The binder covered a surface of the Fusobacterium CRISPR-associated endoribonuclease Cas2 made up of a largely hydrophobic stretch of β-strands, a helical patch beside it, and polar and charged loops at the rim. The binder itself was a 65-residue miniprotein with two helices. All structures and binding effects described here were predicted by computation, and none was measured.

Target sequence: MNYLLSYDISNDKVRKKVFDYLFEKGFLRIQNSVFLGEIDTRKIDDILENICLIVDKKEDSIFCVPINKEDYDNIFNFGKNSDYNLYKDEVFYI

Starting binder sequence: SREQARRMVSSLQRIMQAVREYGAAELEAAGGAPSSDKERIVRFVSGLLEKLQDASDSIREVLAQ

Predicted structure:
Amino acid sequence: MNYLLSYDISNDKVRKKVFDYLFEKGFLRIQNSVFLGEIDTRKIDDILENICLIVDKKEDSIFCVPINKEDYDNIFNFGKNSDYNLYKDEVFYI
Amino acid sequence: SREQARRMVSSLQRIMQAVREYGAAELEAAGGAPSSDKERIVRFVSGLLEKLQDASDSIREVLAQ
């Protein structure tokens, strides 16, 4: 399943941990605090739960919405052609 | 290419609509929750929509040239 994931995390150290975790799971950062990923539907809930264990449940927010494959591919392919290094760079913004 | 850019703009608009629908569902599910919880949902969704709109607008400006 294809997902758009975005967060608002106040603590810089927590935000870096969440970024590293999402990158490890195969998410691609397309904008500040906005990620795209193709993740198994059964695994996405585990990923979100693990993030919730790290963040401040009162101050922080995480948003994850399914998107269709065509829209995912169109963004992924455009970013690949325009900002290809963003997809291969482990540390490019945080 | 210009075709890829047009496809990306269309996809961003559809994703923005999906974000709006999901945000509305989150507010509905919040029901009688404190207004501070609902305000946080609105601020977060509005901020996300703004980021997506800014990306779409930037690409449209390039296409207009």
């Amino acid at each position: 399943m294809n997902y758009l994931l975005s967060y608002d995390i106040s603590n810089d150290k927590v935000r870096k941990k969440v970024f590293d975790y999402l990158f490890e799971k195969g998410f691609l950062r397309i904008q500040n605090s906005v990620f795209l990923g193709e993740i198994d539907t059964r695994k996405i809930d585990d990923i979100l739960e693990n993030i919730c264990l790290i963040v401040d449940k009162k101050e922080d927010s995480i948003f994850c919405v399914p998107i269709n494959k065509e829209d995912y591919d169109n963004i992924f392919n455009f970013g690949k052609n325009s900002d290809y290094n963003l997809y291969k760079d482990e540390v490019f913004y945080i | 290419s210009r075709e890829q850019a047009r496809r990306m703009v269309s996809s961003l608009q559809r994703i923005m609509q999906a974000v709006r629908e999901y945000g509305a569902a989150e507010l509905e599910a919040a029901g009688g929750a404190p207004s501070s919880d609902k305000e946080r949902i609105v601020r977060f969704v509005s901020g996300l929509l703004e980021k997506l709109q800014d990306a779409s607008d930037s690409i449209r400006e390039v296409l207009a040239q």

In the starting model, the binder's first helix ran from the target's helical residues Phe78, Ile75, Asn74 and Asp71 to its strand residues Phe63, Val65 and Pro66. The second helix lay across the target's strands and reached the loops at Asn32 and Lys58. Each variant was made from the reference, meaning the best design so far, and compared with it.

## Variant 1: Ala5→Met

With Ala5→Met, the binder was predicted to perform like the reference. In the first helix, alanine and methionine both rested against the target's Phe78, while the binder's Ile59 lost its contact with that ring. The longer side chain may simply have traded one hydrophobic contact for another, and it was not kept.

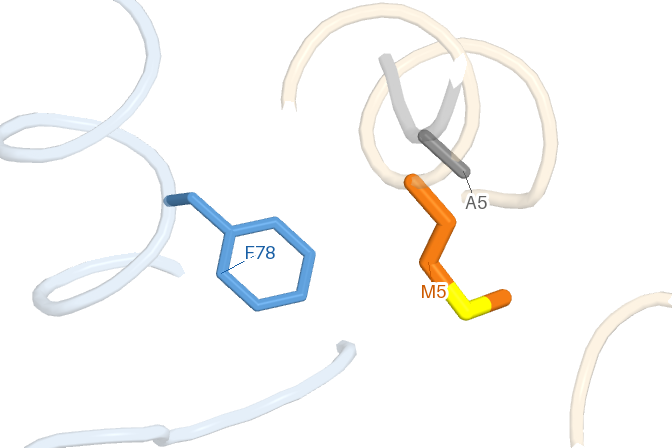
Ala5→Met beside target Phe78, with the old side chain in gray, the new one in orange and target residues in blue. Only one of the repeated predictions is pictured each time, with dashes for its possible hydrogen bonds; some don't hold up in repeat predictions, and the text doesn't count them.

## Variant 2: Arg7→Gln

The predicted affinity conferred by Arg7→Gln roughly equalled that of the reference. Arginine had lain against the target's Asn74, which the shorter, neutral glutamine only grazed. Neither this contact nor the positive charge appeared to contribute much. The reference stayed as it was.

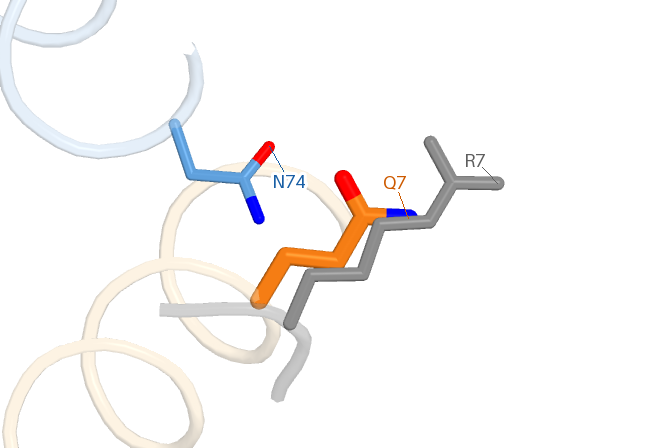
Arg7→Gln shown with target Asn74.

## Variant 3: Ser11→Ala

Relative to the reference, Ser11→Ala made the modelled interaction neither stronger nor weaker. Serine had hydrogen-bonded to the target's Asp71 and Asn74. Alanine gave up those bonds but stayed against Asp71 and also met the target's Ile75, so nonpolar contact may have made up for the missing hydroxyl. Serine was retained.

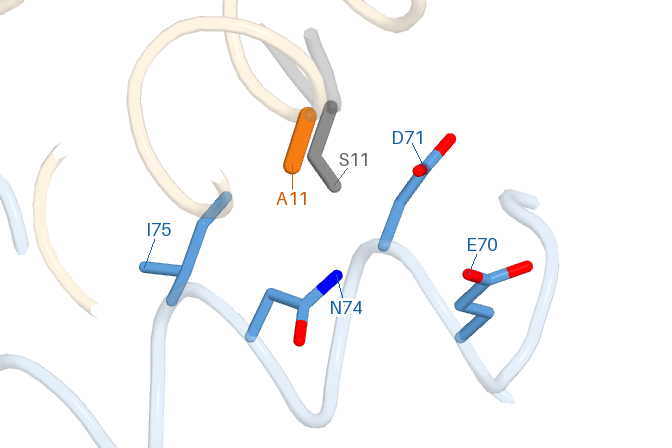
Ser11→Ala among target Glu70, Asp71, Asn74 and Ile75.

## Variant 4: Ser11→Asn

Ser11→Asn probably impaired binding, with a large predicted loss. Serine had fitted closely against the target's Asp71 and Asn74, but with asparagine the binder could not be placed reliably, leaving no new contacts to inspect. Since alanine had been tolerated, the likelier problem was the size of the amide side chain. The mutation was discarded.

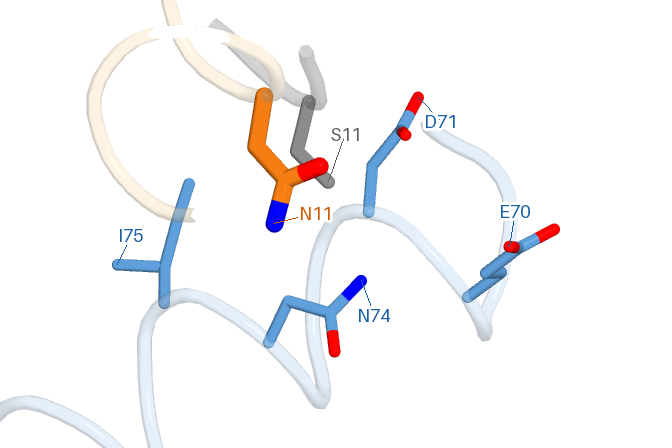
Ser11→Asn among target Glu70, Asp71, Asn74 and Ile75.

## Variant 5: Gln4→Tyr

For Gln4→Tyr, predicted binding moved in no clear direction. Near the start of the first helix, glutamine had only brushed the target's Asn77, Phe78 and Asn81. Tyrosine settled against Asn81, but an aromatic ring on a polar residue at the edge of the site apparently added little. The starting design remained the reference.

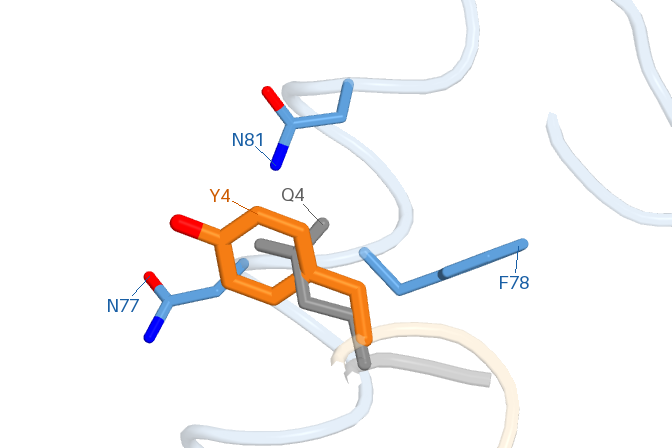
Gln4→Tyr near target Asn77, Phe78 and Asn81.

## Variant 6: Tyr22→Gln

With Tyr22→Gln, the binder was predicted to outperform the reference by a wide margin. Tyrosine, late in the first helix, had contacted the target's Phe63, Val65 and Pro66, and glutamine kept Phe63 and Val65. In the second helix, Arg40 gained a hydrogen bond to the backbone of target Lys57 and Val45 reached target Phe63, although Leu48 lost contact with target Val34.

Removing the bulky ring may have let both helices seat better on the strands, while supplying an amide suited to exposed backbone groups. This variant became the reference.

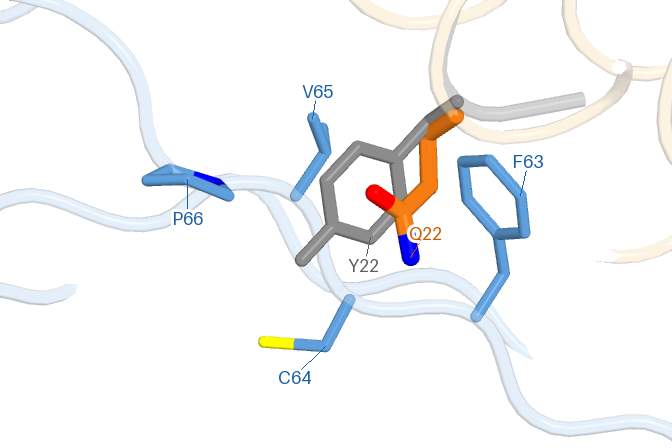
Tyr22→Gln beside target Phe63, Cys64, Val65 and Pro66.

## Variant 7: Gln22→His

The computed affinity conferred by Gln22→His trailed that of the reference. Both side chains touched the target's Phe63 and Val65, so the contacts did not explain the decline. Possibly the rigid imidazole could not position its polar atoms as well as the flexible amide. Gln22 stayed.

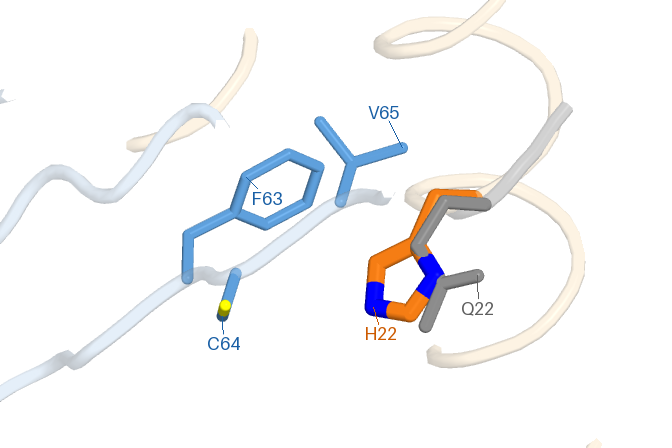
Gln22→His beside target Phe63, Cys64 and Val65.

## Variant 8: Ser11→Asn

Relative to the reference, which now carried Gln22, Ser11→Asn made the predicted interaction much weaker. A complex in which serine hydrogen-bonded to the target's Asp71 and Asn74 again gave way to an uncertain placement. The change farther along the helix had evidently not made room for asparagine, and serine was kept.

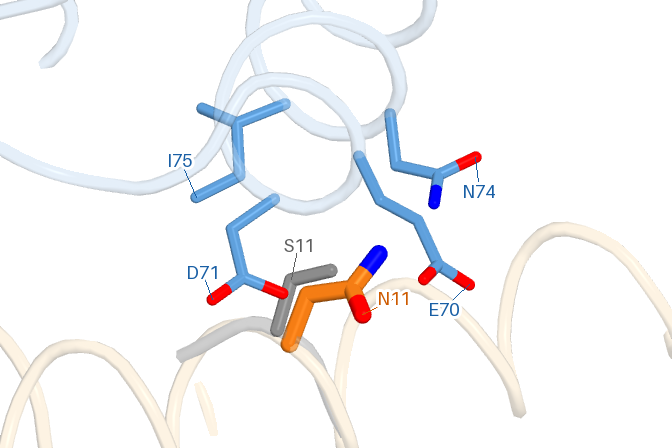
Ser11→Asn shown with target Glu70, Asp71, Asn74 and Ile75.

## Variant 9: Leu52→Tyr

Leu52→Tyr was expected to impair binding severely. This second-helix leucine had made no lasting contact with the target, and the tyrosine variant yielded no trustworthy bound arrangement. Lost contacts therefore offered no explanation, though a larger, more polar side chain might have crowded the interface or disturbed the packing between the binder's helices. Leucine remained.

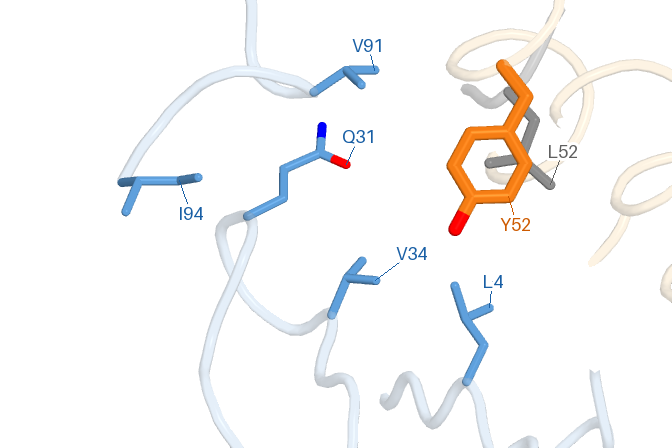
Leu52→Tyr with target Leu4, Gln31, Val34, Val91 and Ile94.

## Variant 10: Arg40→Trp

For Arg40→Trp, the direction of predicted binding was sharply downward. From the second helix, arginine had hydrogen-bonded to the backbone of target Lys57 and Lys58 and lain along Lys58 and Glu59. Tryptophan held no stable contact, and the binder's Arg7 also left target Asn74. A rigid indole seemed a poor substitute for a long, flexible donor able to reach loop carbonyls. The mutation was dropped.

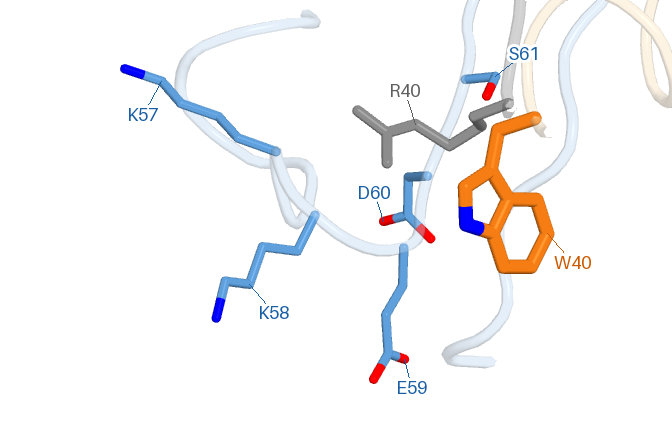
Arg40→Trp beside target Lys57, Lys58, Glu59, Asp60 and Ser61.

## Variant 11: Ala55→Met

With Ala55→Met, the binder outperformed the reference in the prediction. Alanine, in the second helix, had been in faint contact with the target's Val91 and Ile94, whereas methionine skimmed its Ile30 and Gln31. Such marginal contacts did not account for the gain, although a flexible nonpolar chain might have filled spare space. Met55 was carried forward with Gln22.

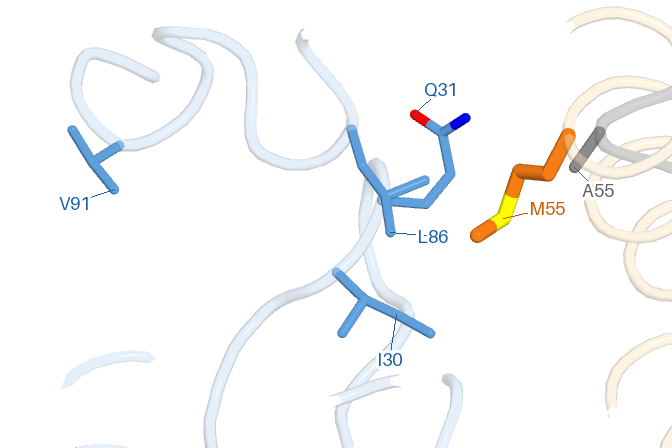
Ala55→Met with target Ile30, Gln31, Leu86 and Val91.

## Variant 12: Gln22→Met

The predicted affinity conferred by Gln22→Met fell short of that of the reference. Methionine preserved the contacts with target Phe63 and Val65, and the binder's Leu48 picked up target Leu4. However, the binder's Arg40 lost its bond to the target's Lys57 backbone, and its Val45 came away from Phe63. Since methionine is close to glutamine in size, the amide itself seemed to matter, and Gln22 was retained.

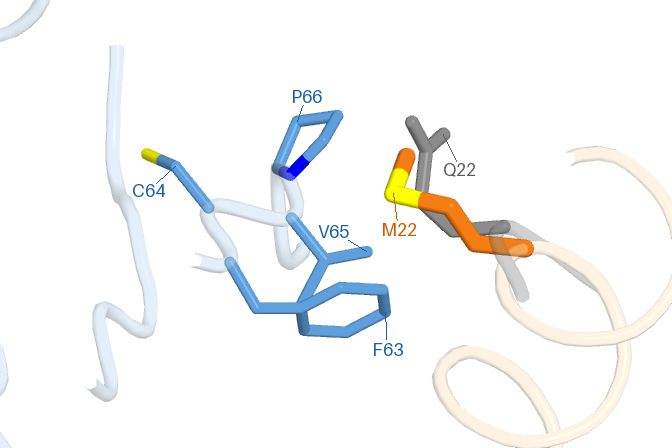
Gln22→Met beside target Phe63, Cys64, Val65 and Pro66.

## Variant 13: Val45→Trp

Relative to the reference, Val45→Trp left the modelled interaction far weaker. Valine had sat against the target's Phe63, but tryptophan found no consistent partner. The binder's Arg40 exchanged its hydrogen bond to the target's Lys57 backbone for one to Ser61, and the binder's Leu12 reached target Ile75. The indole was presumably too large for the space and shifted the binder. Valine stayed.

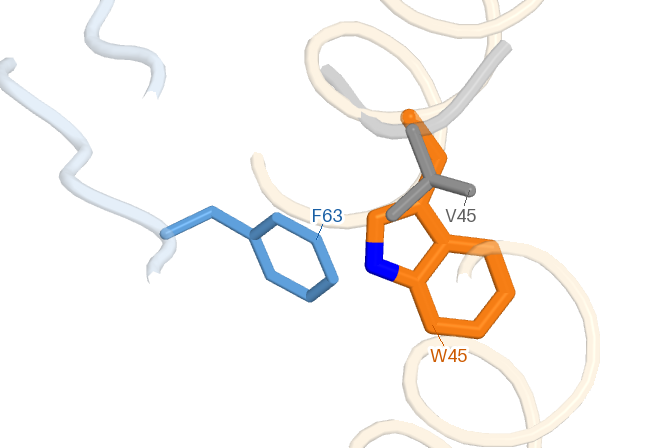
Val45→Trp shown with target Phe63.

## Variant 14: Ser11→Asn

Ser11→Asn, now alongside Gln22 and Met55, probably impaired binding, and the computed drop was steep. Serine had still been bonded to the target's Asp71 and Asn74, while asparagine once more gave no dependable model of the complex. The same result in different backgrounds suggested a local limit on size. The reference was unchanged.

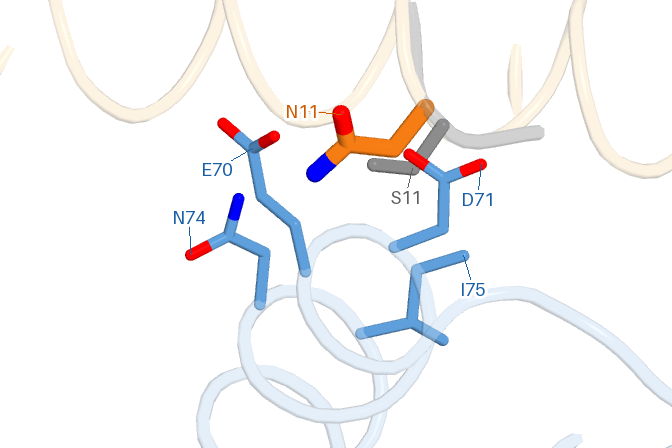
Ser11→Asn next to target Glu70, Asp71, Asn74 and Ile75.

## Variant 15: Val19→Phe

For Val19→Phe, predicted binding went a long way down. Valine in the first helix had touched the target's Phe63, and phenylalanine extended to its Leu4 and Val65 as well. Binder residues Ile15, Arg40 and Phe44 gained contacts with target Leu4, Ser61 and Ile62, respectively, but the binder's Leu48 lost Phe63.

The added ring may have wedged into an already filled hydrophobic cluster, spreading contact at the expense of fit. It was not carried forward.

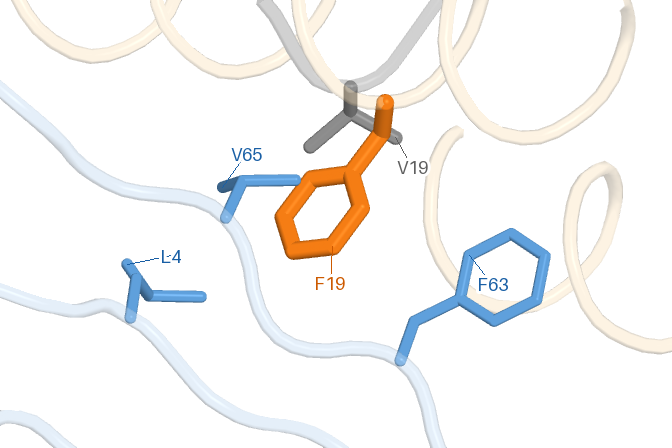
Val19→Phe beside target Leu4, Phe63 and Val65.

## Variant 16: Phe44→Val

With Phe44→Val, the binder was predicted to surpass the reference. Phenylalanine in the second helix had covered the target's Ser6, Tyr7, Asp8, Ser61 and Phe63, and valine kept all but Ser6. The binder's Arg43 gained a salt bridge with target Asp8, and its Arg40 a backbone hydrogen bond with target Ser61. In the first helix, Leu12 met target Ile75 while Arg7 left target Asn74.

A smaller side chain plausibly let the helix approach this partly polar patch closely enough for its neighbours to engage. Val44 joined Gln22 and Met55 in the reference.

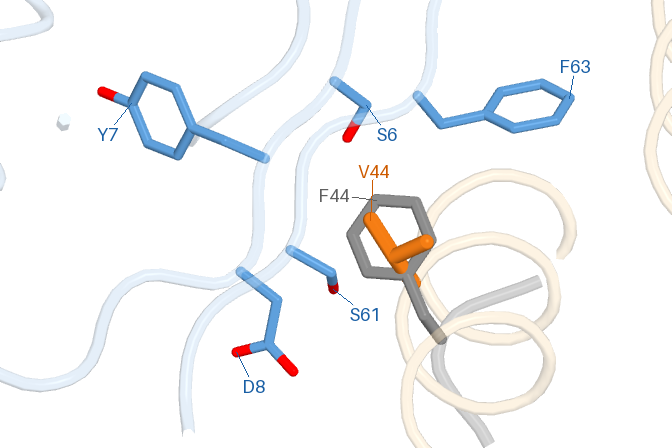
Phe44→Val with target Ser6, Tyr7, Asp8, Ser61 and Phe63.

## Variant 17: Glu26→Met

The computed affinity conferred by Glu26→Met was below that of the reference. Glutamate and methionine both reached from the first helix to the target's Phe63, but the binder's Lys51 lost contact with target Val34. The local contacts gave no clear cause, and the distant loss hinted at a small shift of the binder. Glu26 was kept.

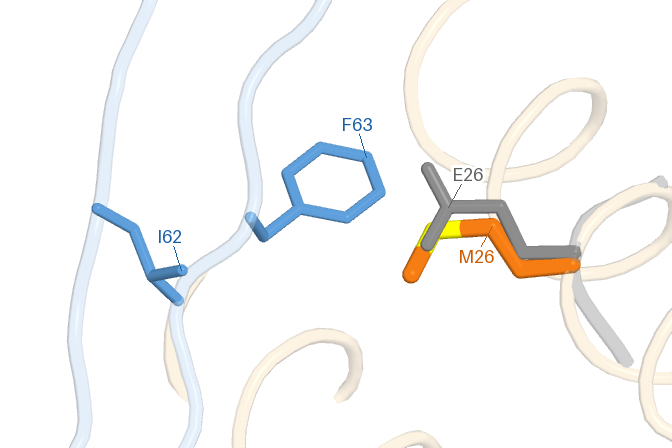
Glu26→Met near target Ile62 and Phe63.

## Variant 18: Leu12→Lys

Relative to the reference, Leu12→Lys made the predicted interaction weaker. Leucine in the first helix had leaned on the target's Ile75, whereas lysine made no persistent contact. A charged group was probably ill suited to this nonpolar spot, and new packing of the binder's Ser11 against target Asn74 did not compensate. Leucine was retained.

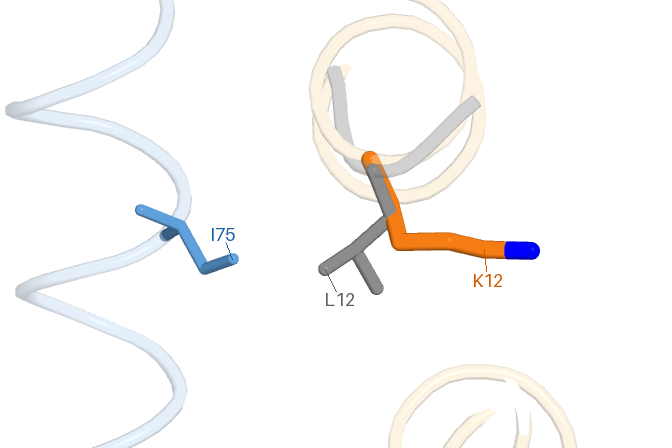
Leu12→Lys shown with target Ile75.

## The final design

The best design in the series was variant 16, carrying Tyr22→Gln/Phe44→Val/Ala55→Met. It was predicted to bind far better than the starting design, and its interface was modelled with confidence. In that model, the binder's Gln22 hydrogen-bonded to the backbone of target Cys64, and its Met55 rested on target Phe78, offering possible reasons for the preferences at those positions.

Final binder sequence: SREQARRMVSSLQRIMQAVREQGAAELEAAGGAPSSDKERIVRVVSGLLEKLQDMSDSIREVLAQ

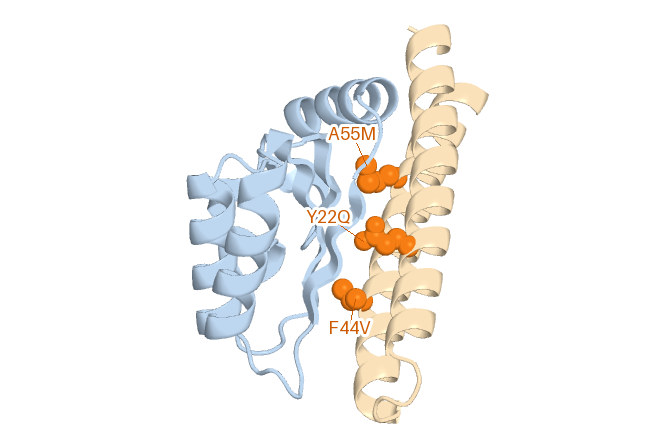
The whole final complex, with the target in pale blue, the binder in pale orange and the side chains that differ from the start as orange spheres.

## What the target favored

The predictions favored a binder that covered the target's hydrophobic patches mainly with aliphatic side chains. Binder residues Val19, Val44, Val45 and Leu48 gathered around target Phe63, with Glu26 alongside and preferred to methionine. The binder's Leu12 and Ile15 covered target Ile75, and its Met8, Met55 and Ile59 met target Phe78.

Polar contacts framed these patches. The predictions favored glutamine at binder position 22, beside the strand backbone, and arginine at 40, against the target's Lys57–Glu59 loop. Position 11 called for a small residue, either serine or alanine. The binder's Arg14 and Arg43 formed salt bridges with target Asp71 and Asp8, respectively, and its Lys51 bonded to the backbone of target Asn32, although none of these binder residues was tested by mutation.

The substitutions tried at binder positions 4, 5 and 7 made little predicted difference. The choices to avoid, on the computed evidence, were asparagine at 11, lysine at 12, histidine or methionine at 22, and the bulky aromatic residues examined at 19, 22, 40, 44, 45 and 52, even where a ring touched more of the target.